Side-chain changes in a minibinder against an Aeromonas glycosyl transferase

The target was a putative group 2 glycosyl transferase from Aeromonas, possibly a single domain of it: MKVSIITATYNSAATIERCLSSVAKQTAISQIEHIIIDGRSSDQTLTLVSTFPHIAKVVSEADNGVYDAFNKGLAAATGEIIYYLSSDDHLCDADVIYDILAEFVKDDSLDYLAARVIIKDPATNAEWILHGNELRNGEQEFSHPHHQGFFMKRALLQEYGGFPRSFNIAADSYIMLKTILFKRGDFSDRTVAHFYLGGLSSNIENYNLINRETRIIYELLDLERVNQQDVALALANKNMTLLKRLFHSYLEKEQDVSVLKGRRIGIFGTGIMANIIYMLLEKSGIVTDFFITSLGSDSTFNGRQVWSLHDFPSNVDILFNSVEGEHGDEIVLKLQHKAPVARIIKWHEIYE

The starting binder had 87 residues: MSKSFEEVLNSIADTVLKALEEDIEFRKKILKNPGDYTKEELEGNKKQKKKNSEKYKKLKELRENNEFSMEFVDLVDELARYNFLGQ

Folding the sequences together gives this model.
């Protein structure tokens, strides 16, 4: 049984040697057809490639993106199994391909094997095993795999017609997830590759593009993400709900604020909620005297001084707290300690 | 430098409009390559593209009219959740 390993390259001189060396060192080297698809590199990439005698085929020509190169590699491949190894990455150890092919020999009905990938963050040198999104389609549940760990029958990828060209960056996810949903295979605990995080935080367009294509793939394949509590997501949803309630109150003109007239008023916070409270009071003709944050500020907010929790004028009549939840309750106690005669109003009490 | 509520809401709306343009453009690319997808995938994509296009038009009109209505806030919220929070 043979595997075709496809490596697409473009100006990869900095990383190509470790990629190629990791394949050259495989104990199963006689079962590997390593194919290089180069997008017409202008650096030392092709020179370095030429020093590795294990490579079965090199094709160098202009291409129209990574999936064009992947499809050229598919067309050149003759192995029973196909696998894509990035020029930035490398196989974990010398026995990876031996171990993977042994699984396909053991069970020749496998269409795919999804193995584990070690993520490497070069900025921090941190390493961890990838844990992708948990996905569900009816009774099927599985983790979204990484392409650097995904092995499949070449004939199946050919039957699909290769990678769709409509994707810019996530066509591999579409192929993997489609294969898992409709074909027979296994998830393996074998770690097979090191995947290096490349510049994701330095290119916001790629991050947004990945997220959009992935969301659309999940829609195309009728996959839903299994809800795991995401504290940041839950907080964002809660804050948007509260903002909508407060904005609806802003649009209603019939707020009775007569008990606030003539009072000395402070607002804790300088965020969106604090600004909405300020605007509601201003619309009703109620003057805000100052704002408060934990540390204060030398800058003004809405033309008012921003005091610290330790320094704000204690001769205030009413304090609005724009912060909610457990942290908001802590702030109420600190405000009460500093200004024990002030009436403290939580932001949501305005809305009610 | 503090910003008014209207300025913040408009900034979010402009970000959402751009995200919807890119979503709709990608869905057009899928439809231009029908051989790569099943009939069911193409139909689902086409329905969602139509839905997203209708919401884009509505949000853009509300944004250009510069009226801060409950409909505007609700639509910004819905589309922000869809585009950035996976809702």
């Amino acid at each position: 049984m043979k595997v075709s390993i496809i490596t697409a390259t473009y100006n990869s001189a900095a990383t190509i040697e470790r990629c190629l060396s990791s394949v050259a060192k495989q104990t199963a080297i006689s079962q590997i057809e390593h194919i290089i698809i180069d997008g017409r590199s202008s650096d030392q990439t092709l020179t370095l490639v030429s020093t590795f005698p294990h490579i079965a085929k090199v094709v160098s020509e202009a291409d129209n993106g990574v999936y064009d190169a992947f499809n050229k590699g598919l067309a050149a491949a003759t192995g029973e199994i196909i696998y894509y190894l990035s020029s930035d990455d490398h196989l974990c150890d010398a026995d990876v391909i031996y171990d993977i092919l042994a699984e396909f020999v053991k069970d020749d009905s496998l269409d795919y094997l999804a193995a584990r990938v070690i993520i490497k963050d070069p900025a921090t040198n941190a390493e961890w095993i990838l844990h992708g999104n948990e996905l569900r389609n009816g009774e099927q549940e599985f983790s979204h795999p990484h392409h650097q760990g995904f092995f499949m029958k070449r004939a199946l990828l050919q039957e699909y017609g290769g990678f769709p060209r409509s994707f810019n960056i996530a066509a591999d996810s579409y192929i993997m997830l489609k294969t898992i949903l409709f074909k027979r295979g296994d998830f393996s605990d074998r770690t097979v590759a090191h995947f290096y995080l490349g510049g994701l935080s330095s290119n916001i367009e790629n991050y947004n593009l990945i997220n959009r294509e992935t969301r659309i793939i999940y829609e195309l394949l009728d996959l839903e993400r299994v809800n795991q509590q995401d504290v940041a997501l839950a907080l964002a949803n809660k804050n948007m709900t509260l903002l909508k309630r407060l904005f609806h109150s802003y649009l209603e003109k019939e707020q009775d604020v007569s008990v606030l007239k003539g009072r000395r008023i402070g607002i804790f916070g300088t965020g969106i909620m604090a600004n909405i409270i300020y605007m509601l009071l201003e619309k009703s003709g109620i003057v805000t005297d100052f704002f408060i944050t934990s540390l204060g500020s030398d800058s003004t907010f809405n033309g008012r001084q921003v005091w610290s929790l330790h320094d704000f004028p204690s001769n205030v009549d009413i304090l609005f707290n724009s912060v909610e939840g457990e942290h908001g309750d802590e702030i109420v106690l600190k405000l009460q300690h500093k200004a024990p005669v002030a009436r403290i109003i939580k932001w949501h009490e305005i809305y009610e | 430098m503090s910003k008014s509520f209207e300025e913040v809401l408009n900034s979010i709306a402009d970000t959402v409009l751009k995200a919807l343009e890119e979503d709709i453009e990608f869905r057009k690319k899928i439809l231009k390559n029908p051989g790569d997808y099943t009939k069911e995938e193409l139909e689902g994509n086409k329905k969602q593209k139509k839905k997203n296009s209708e919401k884009y038009k509505k949000l853009k009109e509300l944004r250009e009219n510069n009226e801060f209505s409950m409909e505007f806030v609700d639509l910004v919220d819905e589309l922000a959740r869809y585009n950035f929070l996976g809702q």

Below, residues numbered up to 87 belong to the binder, and higher numbers to the target. The site included a loop from Pro164 to Phe167, a helical stretch bearing Arg212, Arg215, Ile216, Glu219 and Leu220, and a second helical surface around Lys244, Phe247 and His248. Every structure and effect reported here was computed, not measured. Each step was compared with the parent sequence, the best design up to that point.

In the Q48E variant, predicted recognition of the target was far poorer than in the parent sequence. Gln48, in helix 2, had only grazed Glu219, and the variant could not be placed reliably. A new carboxylate beside the target's own may have been repelled.

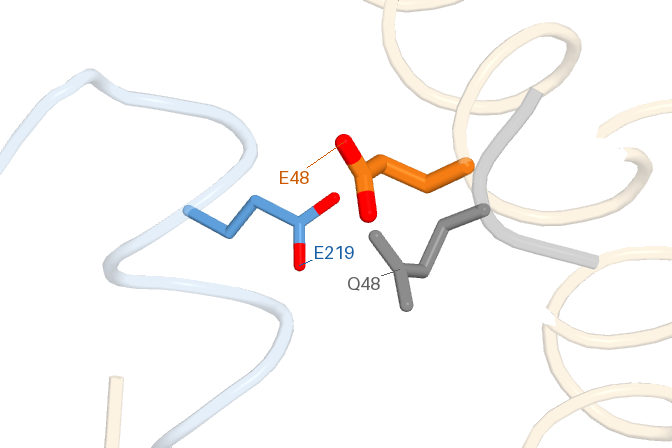
Q48E near Glu219, with the old side chain gray, the new one orange and target residues blue. The close-ups each come from a single predicted structure, whose polar contacts are dashed; the discussion ignores those that don't recur across predictions.

F5L+D23F+M70Q likely made a much poorer binder. In helix 1, Leu5 kept Phe247 and reached Tyr250 but lost the contacts of Phe5 with Ile276 and Met279. Phe23 packed against Arg212, Arg215 and Ile216 at the cost of Asp23's salt bridge to Arg215. In helix 3, Gln70 hydrogen-bonded to His248, whereas Met70 had packed on His248 and Leu251. The binder shifted, and no single change could be blamed.

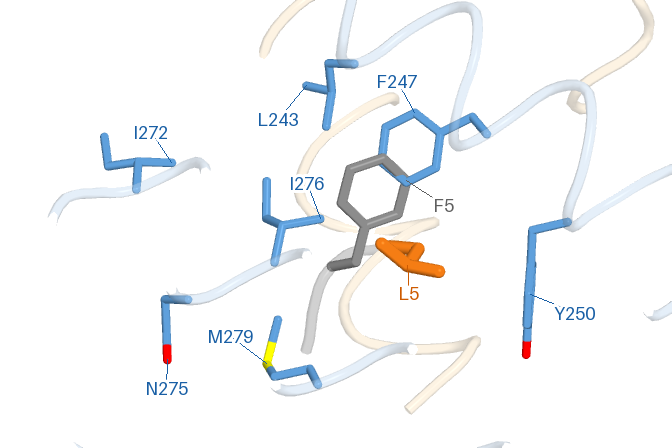
F5L with Phe247, Tyr250, Ile276 and Met279.

The predicted effect of F5L+Y37N+F68H on binding was strongly unfavorable, and no dependable complex emerged. Tyr37, in a loop, had hydrogen-bonded to Ser166 and packed against Phe167, Tyr174 and Leu220, a surface that a small asparagine probably could not cover. Position 5 again lost its ring, while Phe68, also in a loop, had merely brushed Leu251.

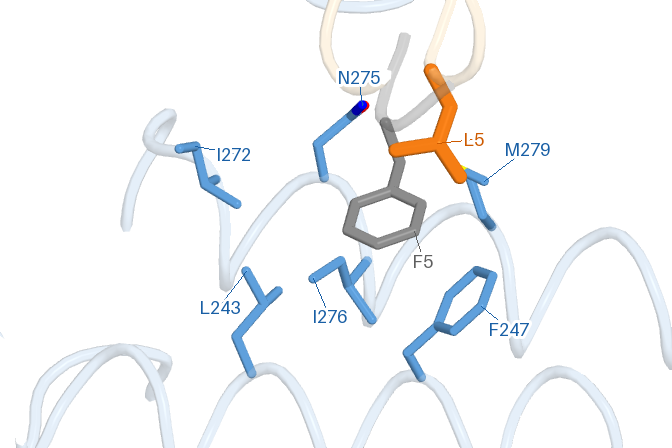
F5L laid onto the parent's pose, near Phe247, Ile276 and Met279.

With F26Q, modelled recognition fell far below that of the parent sequence. Phe26, in helix 1, had rested against Phe167, Glu213 and Ile216, and the variant's placement was uncertain. In this sequence, glutamine apparently could not make up for the ring's packing.

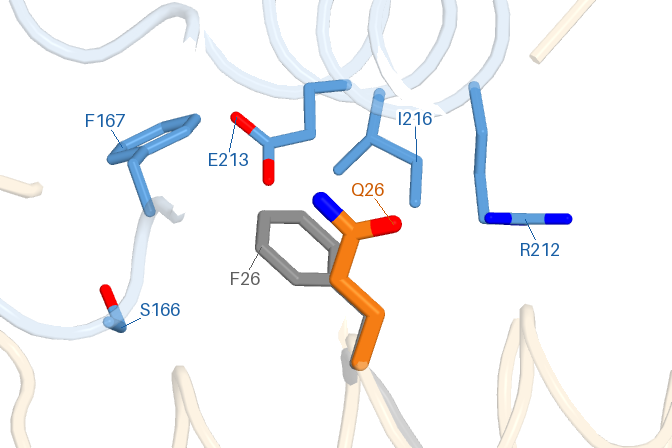
F26Q overlaid on the parent's pose, beside Phe167, Glu213 and Ile216.

V8F+M70H+N83L gave what was likely a better binder, and it became the parent sequence. Val8, in helix 1, had made no steady contact, but the larger Phe8 reached Phe247. His70 kept methionine's packing on His248 and Leu251 and added hydrogen bonds to His248 and Glu252. Leu83, in helix 3, touched Arg215 as lightly as Asn83 had, and Gln87 gained a hydrogen bond to Asn237. The new contacts at 8 and 70 plausibly helped, though neither change was tested alone.

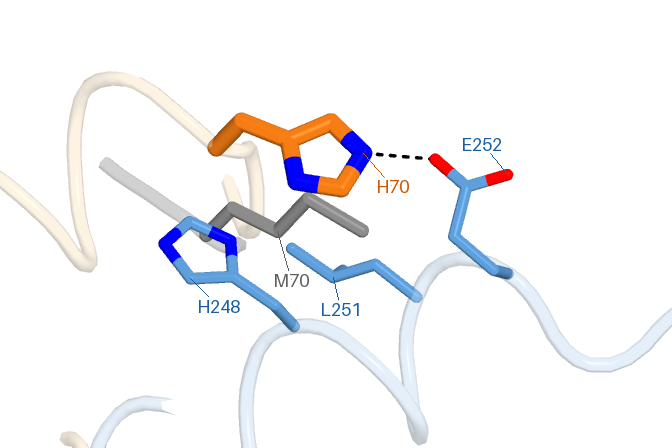
M70H with His248, Leu251 and Glu252.

For L9I+N33L+E41L, the expected effect on binding was very unfavorable, with no trustworthy pose. Leu9, in helix 1, had packed on Phe247, and the loop residue Asn33 had skimmed Arg165 and Ser166. Glu41, in helix 2, had lain against Tyr174 and Leu220 and hydrogen-bonded to the tyrosine. Leucine cannot make that bond, which may have been part of the cost.

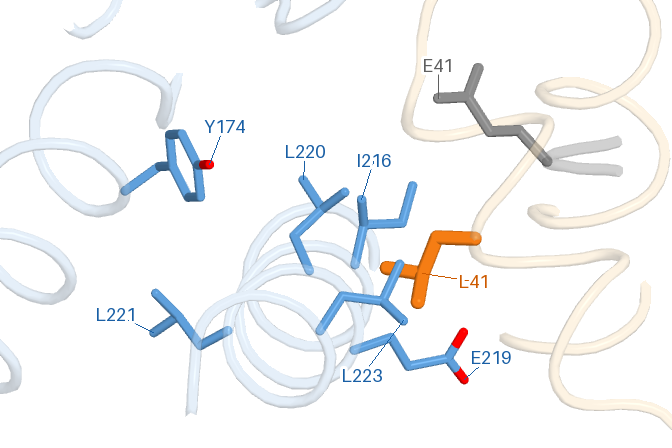
E41L near Tyr174 and Leu220.

In the F26H variant, predicted recognition was far worse than in the parent sequence, and the model settled on no reliable arrangement. Histidine is aromatic but smaller and more polar than phenylalanine, so here it may have covered Phe167 and Ile216 less well.

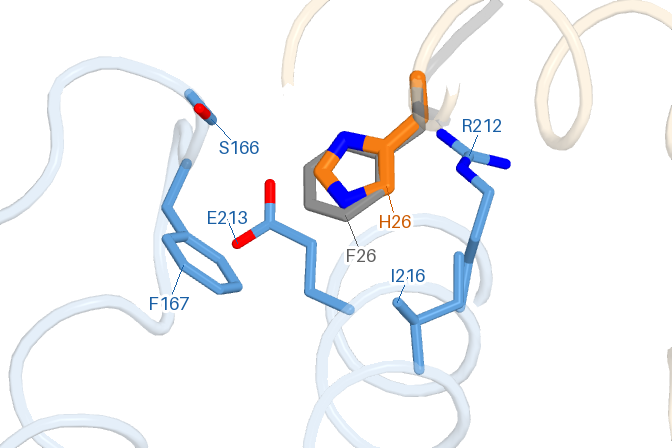
F26H superimposed on the parent's pose, with Phe167, Glu213 and Ile216.

F26V+K29N+R81I probably produced a far weaker binder, whose position was left uncertain. Valine offered less reach toward Phe167 and Ile216. Lys29, in helix 1, had packed on Ser166 and made a backbone hydrogen bond with it. Arg81, in helix 3, had packed on Met240 and hydrogen-bonded to Asn237 and Thr241, bonds that an isoleucine side chain cannot form.

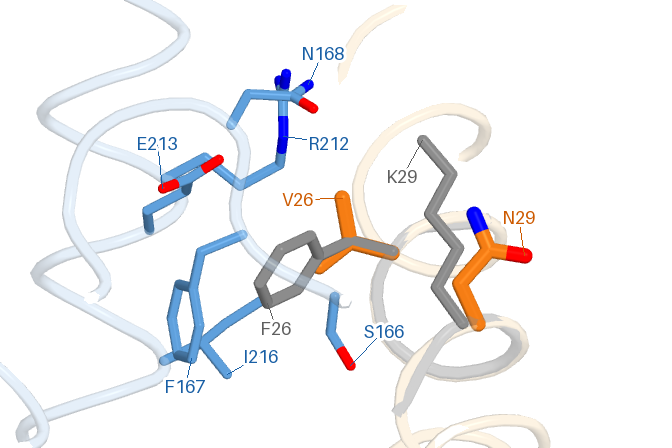
F26V and K29N laid onto the parent's pose, near Ser166, Phe167 and Ile216.

The computed effect of D23V+D36Y+R81V on binding was heavily unfavorable. Val23 touched Arg212 but gave up the salt bridge to Arg215, and Val81 kept Met240 without arginine's hydrogen bonds. In the loop, Tyr36 spread across Gly161 to Pro164, where Asp36 had met only the proline. The binder moved, losing contacts from Glu6 to Tyr250 and Ile12 to Phe247. The extra packing apparently did not repay these losses.

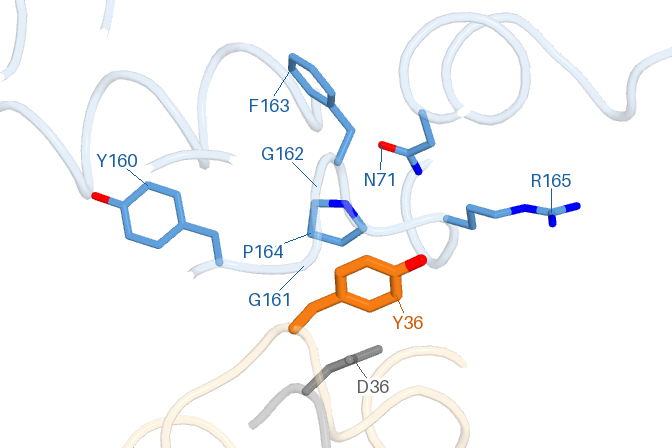
D36Y with Gly161, Gly162, Phe163 and Pro164.

With L9A+Y37W+D74T, predicted recognition was poorer than in the parent sequence. Ala9 scarcely reached Phe247. Trp37 preserved the packing on Phe167, Tyr174 and Leu220, though not the hydrogen bond to Ser166. In helix 3, Thr74 lost both the salt bridge to Lys244 and the hydrogen bond to His248 that Asp74 had made. The shorter residue at 9 and the missing charge at 74 were plausible causes.

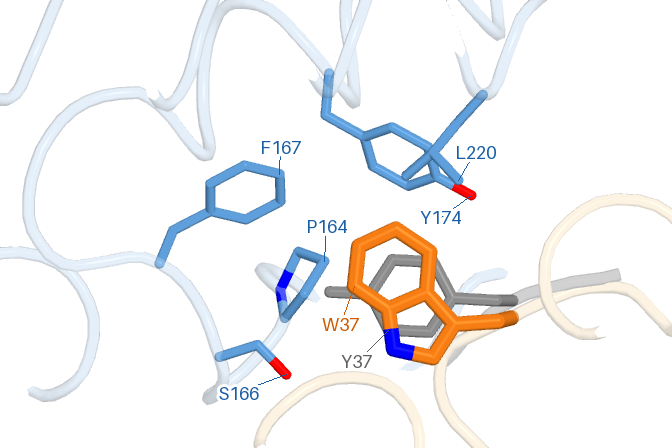
Y37W among Ser166, Phe167, Tyr174 and Leu220.

E6K likely yielded a better binder and was carried forward. Glu6, in helix 1, had packed on Tyr250 and hydrogen-bonded to it, while Lys6 had no lasting contact. Met1 now lay against Tyr250, Tyr82 gained a backbone hydrogen bond with Arg215, and Lys29 lost its bond with Ser166. These contacts did not clearly explain the gain.

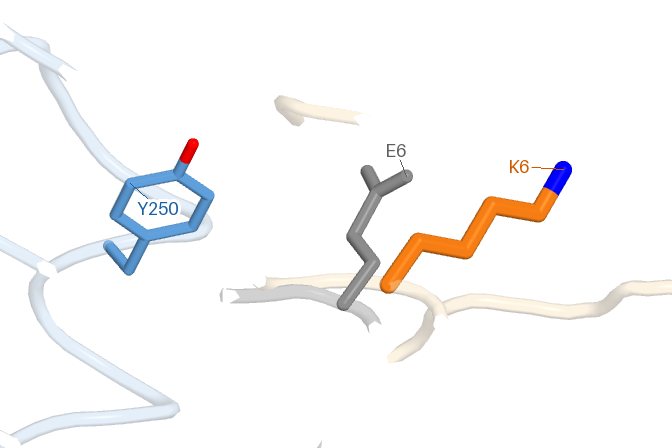
E6K beside Tyr250.

R27E+E41Y+Q87H had a strongly unfavorable predicted effect on binding and gave no credible pose. Arg27, in helix 1, had packed on Ile216 and formed a salt bridge with Glu219, despite lying near Arg215. Reversing its charge may have turned that attraction into repulsion. The variant also replaced Glu41 and the terminal Gln87, which had hydrogen-bonded to Tyr174 and Asn237 respectively.

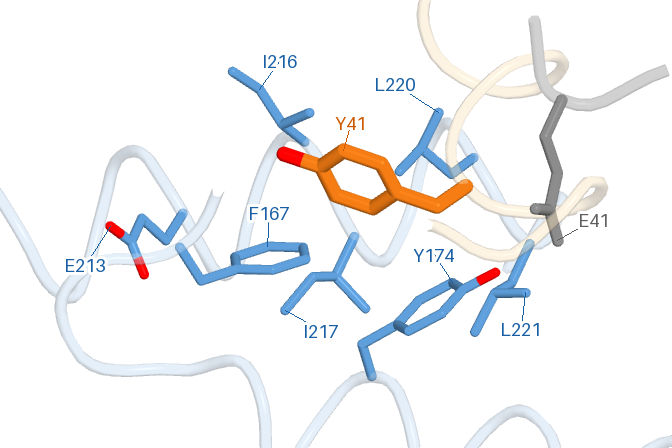
E41Y overlaid on the parent's pose, near Tyr174 and Leu220.

In the F8I+H70S+Q87M variant, modelled recognition was much poorer than in the parent sequence, and the complex was poorly defined. Phe8 by now touched Phe247, Ile272, Ile276 and Met279, while His70 spanned His248, Leu251 and Glu252. Smaller residues probably covered less of both patches, and methionine was ill suited to Gln87's hydrogen bond.

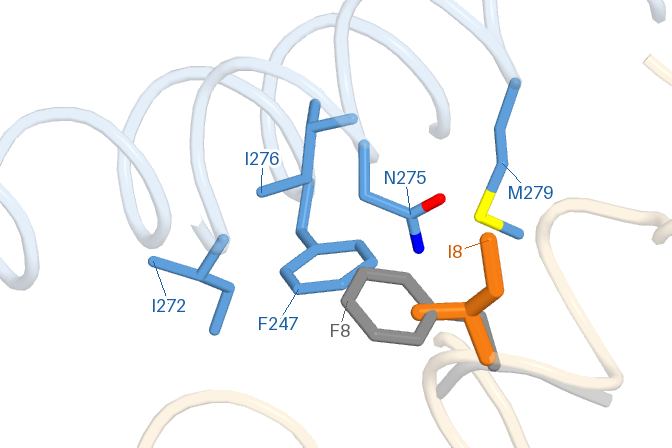
F8I superimposed on the parent's pose, with Phe247, Ile272, Ile276 and Met279.

F26Q+Y37F+Q48K was likely a better binder than the parent sequence and replaced it. Gln26 kept the packing on Phe167, Glu213 and Ile216 and added hydrogen bonds to Arg212, Glu213 and the Ser166 backbone. Phe37 retained tyrosine's packing without its hydrogen bond to Ser166, perhaps leaving that region free for Gln26. Lys48 only grazed Glu219, but its charge was complementary. Since F26Q alone had fared badly, its value seemed to depend on these companions or on the changes kept earlier.

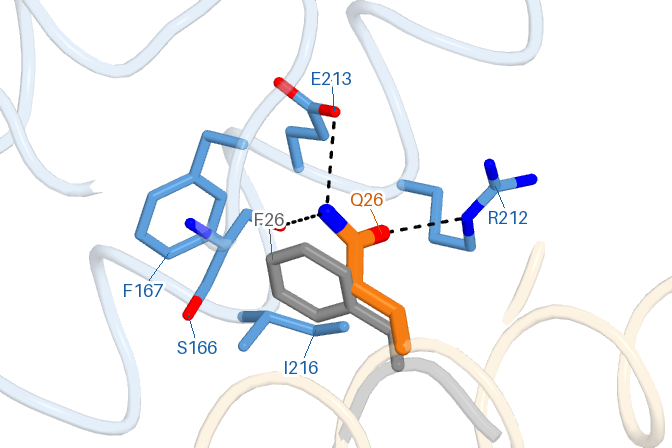
F26Q with Ser166, Phe167, Arg212, Glu213 and Ile216.

That design was the best overall, predicted with a confident interface to bind far better than the start. It carried E6K+V8F+F26Q+Y37F+Q48K+M70H+N83L: MSKSFKEFLNSIADTVLKALEEDIEQRKKILKNPGDFTKEELEGNKKKKKKNSEKYKKLKELRENNEFSHEFVDLVDELARYLFLGQ

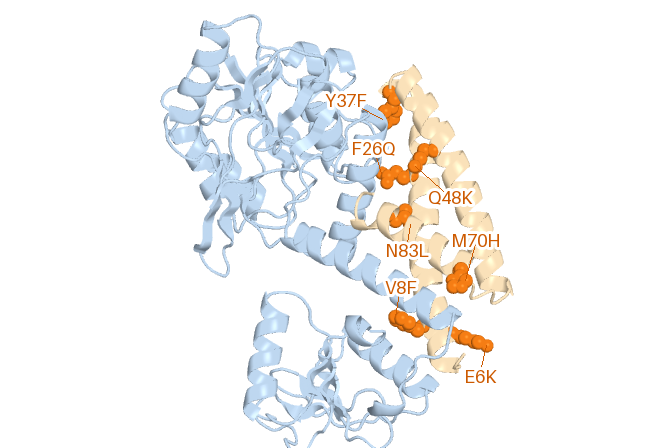
The final complex, with the target pale blue, the binder pale orange and side chains that differ from the start as orange spheres.

The predictions favored large nonpolar side chains around the target's Phe247, supplied by Phe5, Phe8 and Leu9, and an aromatic ring at 37 against Phe167, Tyr174 and Leu220. Position 26 suited phenylalanine or, in the final setting, glutamine, and histidine at 70 combined packing with hydrogen bonding. The favored designs paired Glu22 with Arg212, Asp23 with Arg215, Arg27 with Glu219, and Asp74 and Asp77 with Lys244, and they kept the hydrogen bonds of Glu41, Arg81 and Tyr82. Much of this evidence came from grouped changes, but the predictions argued against shrinking the nonpolar anchors, trading salt bridges and their neighboring hydrogen bonds for hydrophobic contact, and placing an acid near Glu219.